# Shaping a nanobody against bacterial acylphosphatase

The target was a bacterial acylphosphatase: MKTMHAIVSGRVQGVGFRFFVENKASSLGLKGWVRNLRSGQVEVLATGKQEDLENLRHALGSGPPLSHVADLEVDWDSPPSQDSFHTRPTA

The starting nanobody was: EVQLVESGGGLVQPGGSLRLSCAASRFLSPSVKMYWVRQAPGKGLEWVSEISLGDGTTKYPDSVKGRFTISRDNAKNTLYLQMNSLRPEDTAVYYCAAGDADDDPSGLYLLAYRGQGTLVTVSS

A model of the two together, with the target as the first chain:
């Protein structure tokens, strides 16, 4: 089990990105959360099997229709989440 | 991936009523907003109702306000559209759709997260 923390930059808010991430992460059985940041980015924390996290990372690079992912920053040093995957309030 | 399945369409006379259902294949979180949209023959998509799953807030365009009611049964992951006082111009394929609560419902991304539709025909 590993924990992925990701910051997604580009045209990623207002385009269904959080629903896309929640839908994908839930289908992969991942725990964690997604939220918009006031900076205009989307933040994701996901805990689960490495291969499932790699699938989510690949999906984050593409995003939903009409999005444009300009940058994807990932790190692996975050504490795990025990919660079912959900959307958090904007921070 | 979540799947949405509409049902309850059919033929009804003007002035009649129908209730449409939309079953979701999995639980949808409170951060989701759900919609009913319709497409009349030869026309584009028209938004006809929305509900925020977080606080239950509903909205309707003037064309259906007072006649249509959107609702949800959280225990069954099911969305409903109660349509009363139906008119011939309500004839359309009706779709349910899902998206982020903060997003504009007019976005084309809703096409990726909608069902196959159910036909409603209002005719004598």
């Amino acid at each position: 089990m590993k924990t992925m923390h990701a910051i997604v930059s580009g045209r990623v808010q207002g385009v269904g990105f959080r629903f896309f991430v929640e839908n994908k992460a839930s289908s992969l059985g991942l725990k964690g959360w997604v939220r918009n940041l006031r900076s205009g980015q989307v933040e994701v924390l996901a805990t689960g099997k490495q291969e499932d996290l790699e699938n989510l990372r690949h999906a984050l690079g593409s995003g939903p229709p009409l999005s444009h992912v300009a940058d994807l920053e990932v790190d692996w040093d975050s504490p795990p989440s025990q919660d079912s995957f959900h959307t958090r309030p904007t921070a | 991936e979540v799947q949405l399945v509409e049902s309850g369409g059919g033929l009804v006379q003007p002035g009649g009523s129908l209730r449409l259902s939309c079953a979701a294949s999995r639980f949808l979180s409170p951060s989701v907003k759900m919609y009913w949209v319709r497409q009349a023959p030869g026309k584009g998509l028209e938004w006809v109702s929305e509900i925020s799953l977080g606080d239950g807030t509903t909205k309707y365009p003037d064309s259906v306000k007072g006649r249509f009611t959107i609702s949800r049964d959280n225990a069954k992951n099911t969305l409903y559209l109660q349509m009363n006082s139906l008119r011939p111009e309500d004839t359309a394929v009706y779709y349910c759709a899902a998206g982020d609560a903060d997003d504009d419902p007019s976005g084309l991304y809703l096409l990726a997260y909608r069902g196959q539709g159910t036909l409603v025909t209002v005719s004598s």

Numbering runs sequentially along each chain. The site comprised a target helix bearing R18, F19, E22 and N23, flanked by target loops containing G14–G16, P64–L66 and T87. The binder approached mainly through CDR1 and CDR3. All structures and outcomes were computed, with prediction rather than assay settling each comparison. Each candidate was built on the best design so far, called the working design.

## 1. R26L and S31I

In CDR1, R26 grazed target N23 and S26, while S31 hydrogen-bonded to target E22 and T87. Modelling R26L with S31I suggested poorer binding. No reliable pose emerged; losing the serine hydroxyl may have contributed, since isoleucine cannot replace its hydrogen bonds.

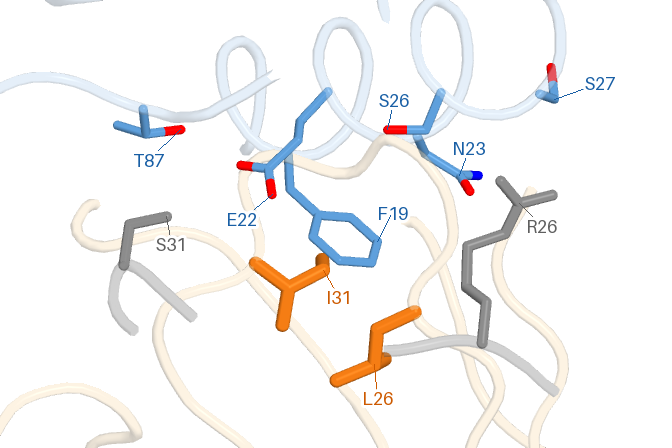
R26L and S31I overlaid on the earlier pose near target E22, N23 and T87, with old side chains gray, new ones orange and target residues blue. Only one of the repeated predictions is pictured each time, with dashes for its possible hydrogen bonds; the discussion ignores those that don't recur across predictions.

## 2. A101S and Y109E

In CDR3, A101 had no stable contact, while Y109 lay against target V15 and G16. The predicted affinity with A101S and Y109E trailed that of the working design. The binder's placement was uncertain, but charged glutamate plausibly covered this uncharged loop less well than an aromatic ring.

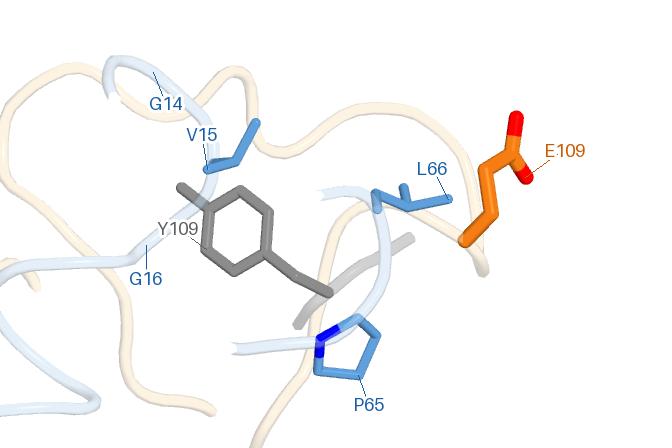
Y109E overlaid on the earlier pose beside target V15 and G16.

## 3. R26Q and D100W

Binder R26 was peripheral, whereas D100 in CDR3 formed a salt bridge with target R18 and hydrogen-bonded to the backbone of target R18 and F19. Under R26Q and D100W, modelled affinity moved downward. No convincing complex formed, perhaps because bulky, neutral tryptophan could not mimic a carboxylate at the start of a helix.

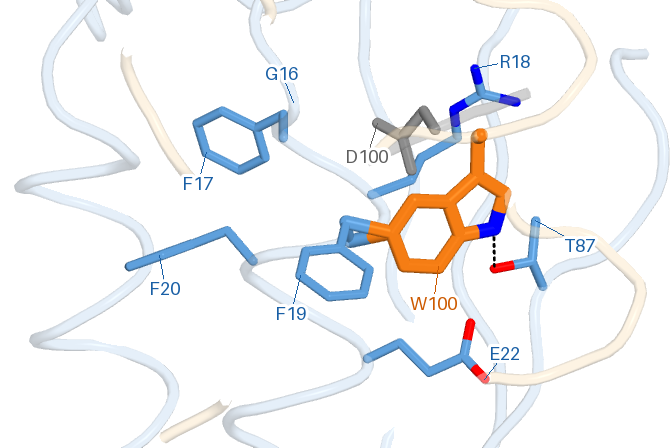
D100W beside target G16, R18 and F19.

## 4. D104E and S106T

Neither D104 nor S106 in CDR3 touched the target consistently. For D104E with S106T, the direction of predicted binding was sharply upward, and both swaps entered the working design. E104 still had no stable partner, and T106 only brushed target L66, so the contacts did not explain the gain.

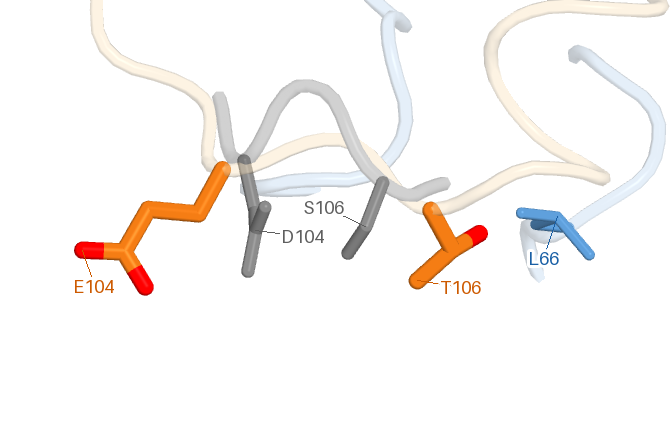
D104E and S106T shown with target L66.

## 5. D100W and Y109S

Binder D100 engaged target G16, R18 and F19, while Y109 covered target V15 and G16. In the prediction, D100W with Y109S seemed highly unfavorable to binding. The pose was unresolved, possibly because both a charged anchor and a broad packing surface had gone.

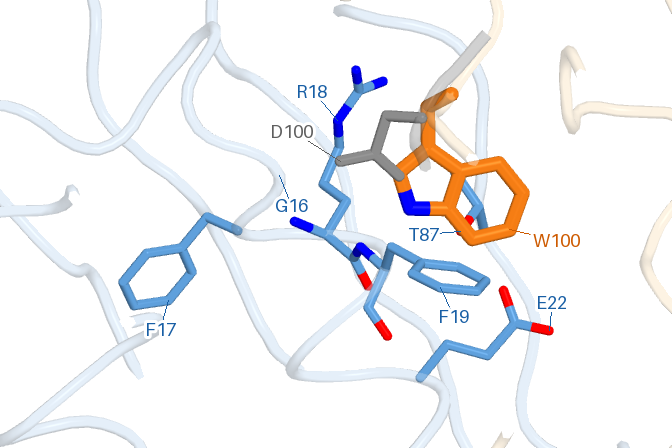
D100W near target R18, F19 and E22.

## 6. L108E and Y109E

In CDR3, L108 rested on target L66, and Y109 on target V15 and G16. Modelling L108E with Y109E suggested much poorer binding. E108 merely skimmed target L66, and E109 left the tyrosine's partners for that same leucine. Uncovering the target loop was a likely cost.

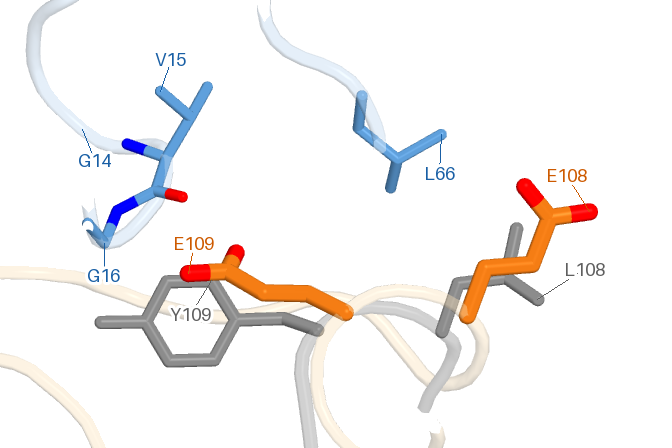
L108E and Y109E with target V15, G16 and L66.

## 7. R26H and D103P

In the working design, R26 hydrogen-bonded to target N23. Binder D103 touched target G14, bonded to the target G16 backbone and paired with target R18. The affinity expected from R26H and D103P fell far below that of the working design. No dependable pose emerged. Proline lacks the carboxylate and may also have distorted CDR3.

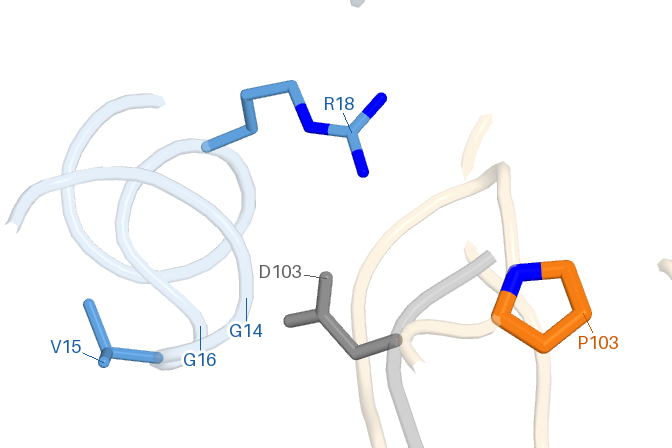
D103P beside target G14, G16 and R18.

## 8. D102N and Y113F

In CDR3, D102 formed a salt bridge with target R18, and Y113 leaned on target F19. Under D102N and Y113F, computed affinity dropped steeply. N102 scarcely reached target R18, while F113 kept target F19 and added target P64. Elsewhere, binder E1, V2 and S31 lost contacts. Either the missing charge or the missing hydroxyl could have been responsible.

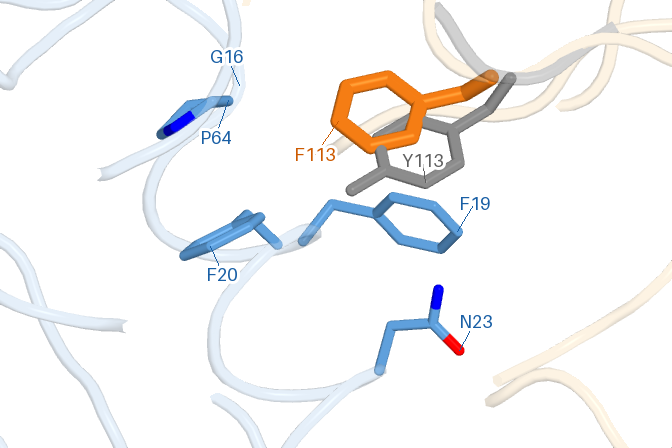
Y113F with target F19 and P64.

## 9. G99M and D100V

In CDR3, G99 lightly touched target F19, and D100 held target R18 and the nearby backbone. With G99M and D100V, predicted binding pointed strongly downward. The binder could not be placed reliably. Valine cannot make aspartate's polar bonds, and methionine may have crowded the site.

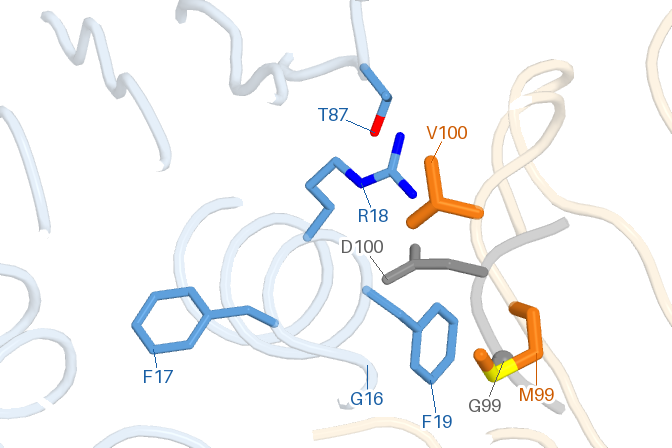
G99M and D100V near target R18 and F19.

## 10. R26Y and L108F

Binder R26 contacted target N23 and S26, while L108 met target L66. Placed in the working design, R26Y and L108F appeared very unfavorable to modelled binding. Y26 retained target S26 and F108 retained target L66, but binder positions 1 and 26 lost their hydrogen bonds to target N23. Those losses, or an awkward fit of the rings, may have outweighed a new contact between Y113 and target P64.

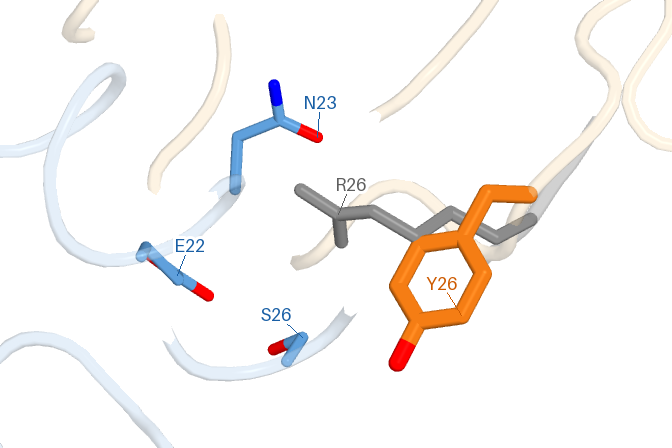
R26Y beside target N23 and S26.

## 11. Y109W and A112G

In CDR3, Y109 covered target V15 and G16, and A112 sat against target P65. Modelling Y109W with A112G suggested far weaker binding. W109 kept only target V15, and G112 had no lasting contact. Both a larger ring and a missing methyl group could have loosened the fit.

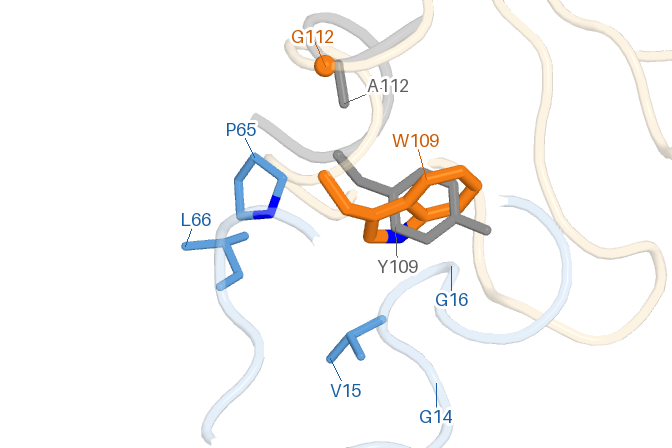
Y109W and A112G with target V15, G16 and P65.

## 12. G107P and L108E

In CDR3, G107 had no regular partner, while L108 rested against target L66. The predicted affinity conferred by G107P and L108E exceeded that of the working design, and both swaps were kept.

P107 made no stable contact, and E108 still lay against target L66. Binder A112 gained target L66, while Y113 gained packing and a backbone hydrogen bond with target V15, although E1, V2 and R26 lost hydrogen bonds to target N23. Proline may have stiffened CDR3 in a useful shape, but neither swap was tested alone.

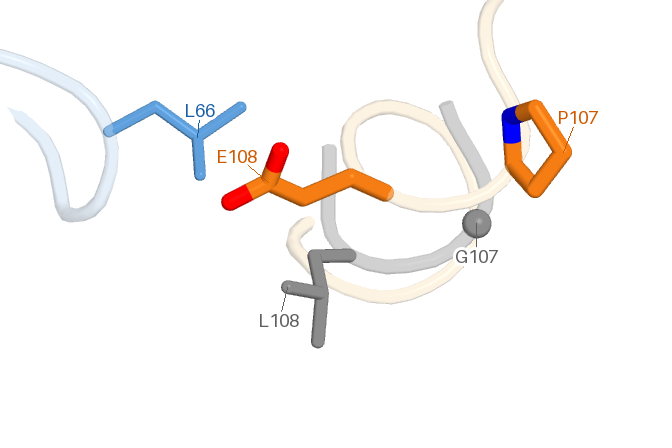
G107P and L108E shown with target L66.

## 13. L28N and S31A

In CDR1, L28 pressed on target F19, and S31 hydrogen-bonded to target E22 and T87. Under L28N and S31A, expected affinity fell sharply. No trustworthy pose remained, plausibly because the pair removed both nonpolar cover for the target's ring and a bonding hydroxyl.

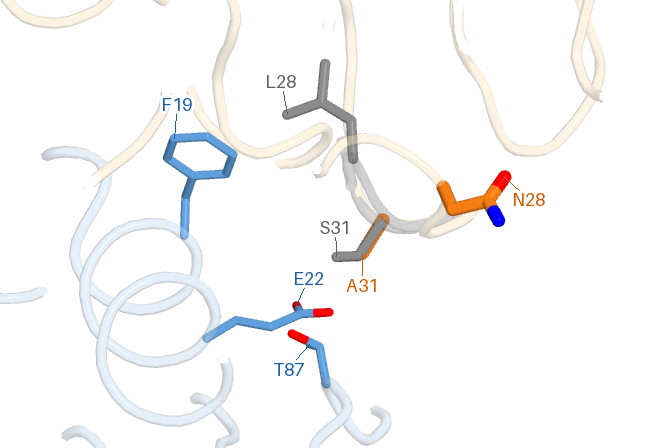
L28N and S31A near target F19, E22 and T87.

## 14. S31N and V32N

In CDR1, S31 linked target E22 and T87, while V32 touched target F19. For S31N with V32N, the computed direction of binding was downward. N31 touched target T87 without either hydrogen bond, whereas N32 kept target F19 and bonded to target E22. Binder D100 now lay near target E22, so repulsion between like charges may have added to the cost.

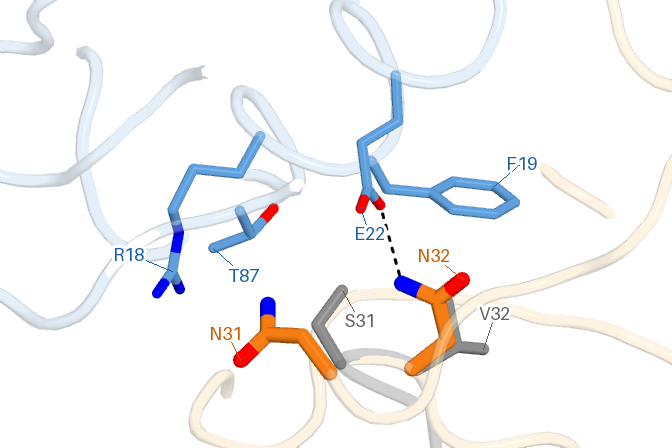
S31N and V32N beside target F19, E22 and T87.

## 15. D102Y and Y113M

Binder D102 paired with target R18, while Y113 nestled against target V15, P64 and P65 and bonded to that valine's backbone. D102Y with Y113M seemed strongly detrimental to predicted binding. The pose was uncertain. As in candidate 8, a charge and a hydroxyl disappeared together, suggesting that at least one mattered.

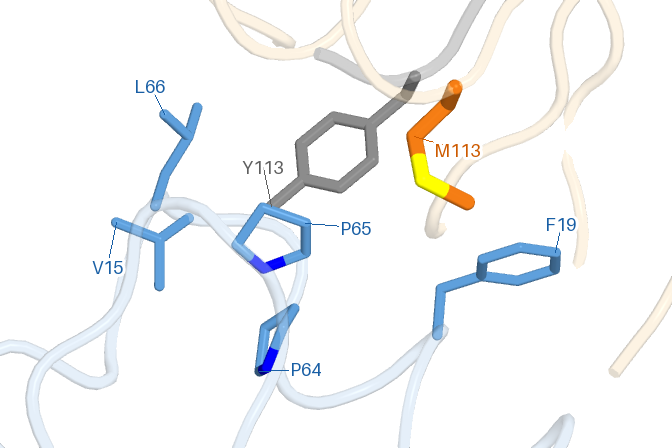
Y113M among target V15, P64 and P65.

## 16. S29H and D103S

In CDR1, S29 hydrogen-bonded to target E22; in CDR3, D103 engaged target G14, G16 and R18. Modelling S29H with D103S suggested greatly reduced binding. No clear pose was found. Histidine may have been too bulky, and serine could not replace the salt bridge.

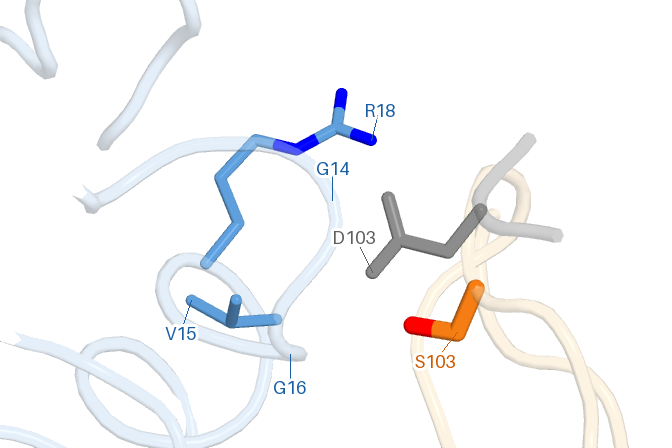
D103S near target G14, G16 and R18.

## 17. E108A and Y109E

Binder E108 touched target L66, and Y109 spanned target V15, G16 and L66. Predicted affinity with E108A and Y109E lagged far behind that of the working design. A108 only grazed target L66, E109 kept only target V15, and Y113 lost its backbone hydrogen bond. Reduced CDR3 packing probably outweighed the bonds regained with target N23.

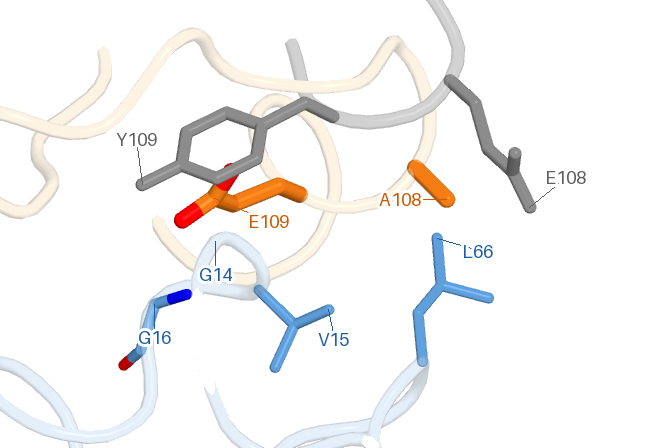
E108A and Y109E with target V15, G16 and L66.

## The final design and the target's preferences

Candidate 12 was the overall best, carrying D104E, S106T, G107P and L108E, and was predicted to bind far better than the start.

Its sequence was: EVQLVESGGGLVQPGGSLRLSCAASRFLSPSVKMYWVRQAPGKGLEWVSEISLGDGTTKYPDSVKGRFTISRDNAKNTLYLQMNSLRPEDTAVYYCAAGDADDEPTPEYLLAYRGQGTLVTVSS

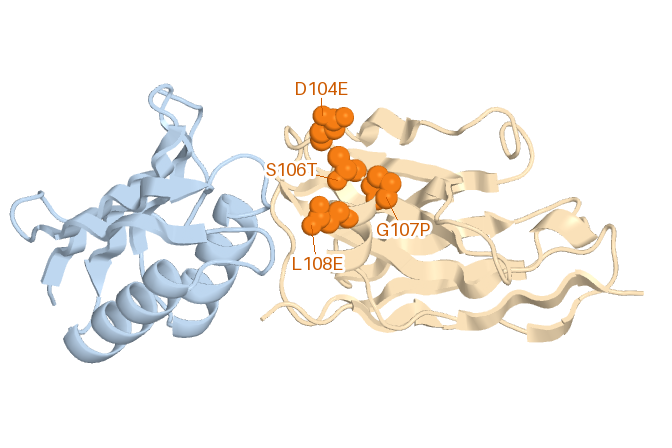
The final complex, with the target pale blue, the binder pale orange and side chains changed from the start as orange spheres.

The predictions favored aspartates at binder positions 100, 102 and 103, surrounding target R18 and bonding to the nearby backbone. They also favored keeping nonpolar L28 and V32 against target F19, and small hydroxyl-bearing S29 and S31 beside target E22. Binder Y109 and Y113 supplied aromatic cover for the target loops, with A112 filling in against target L66.

Both predicted gains came from paired swaps within binder positions 104–108, which left these anchors in place. Glutamate at 108 was compatible with a gain alongside G107P, but not alongside Y109E. The predictions argued against removing the acidic cluster, replacing either tyrosine or disturbing the CDR1 contacts, R26 included, although the paired swaps left each residue's share an inference.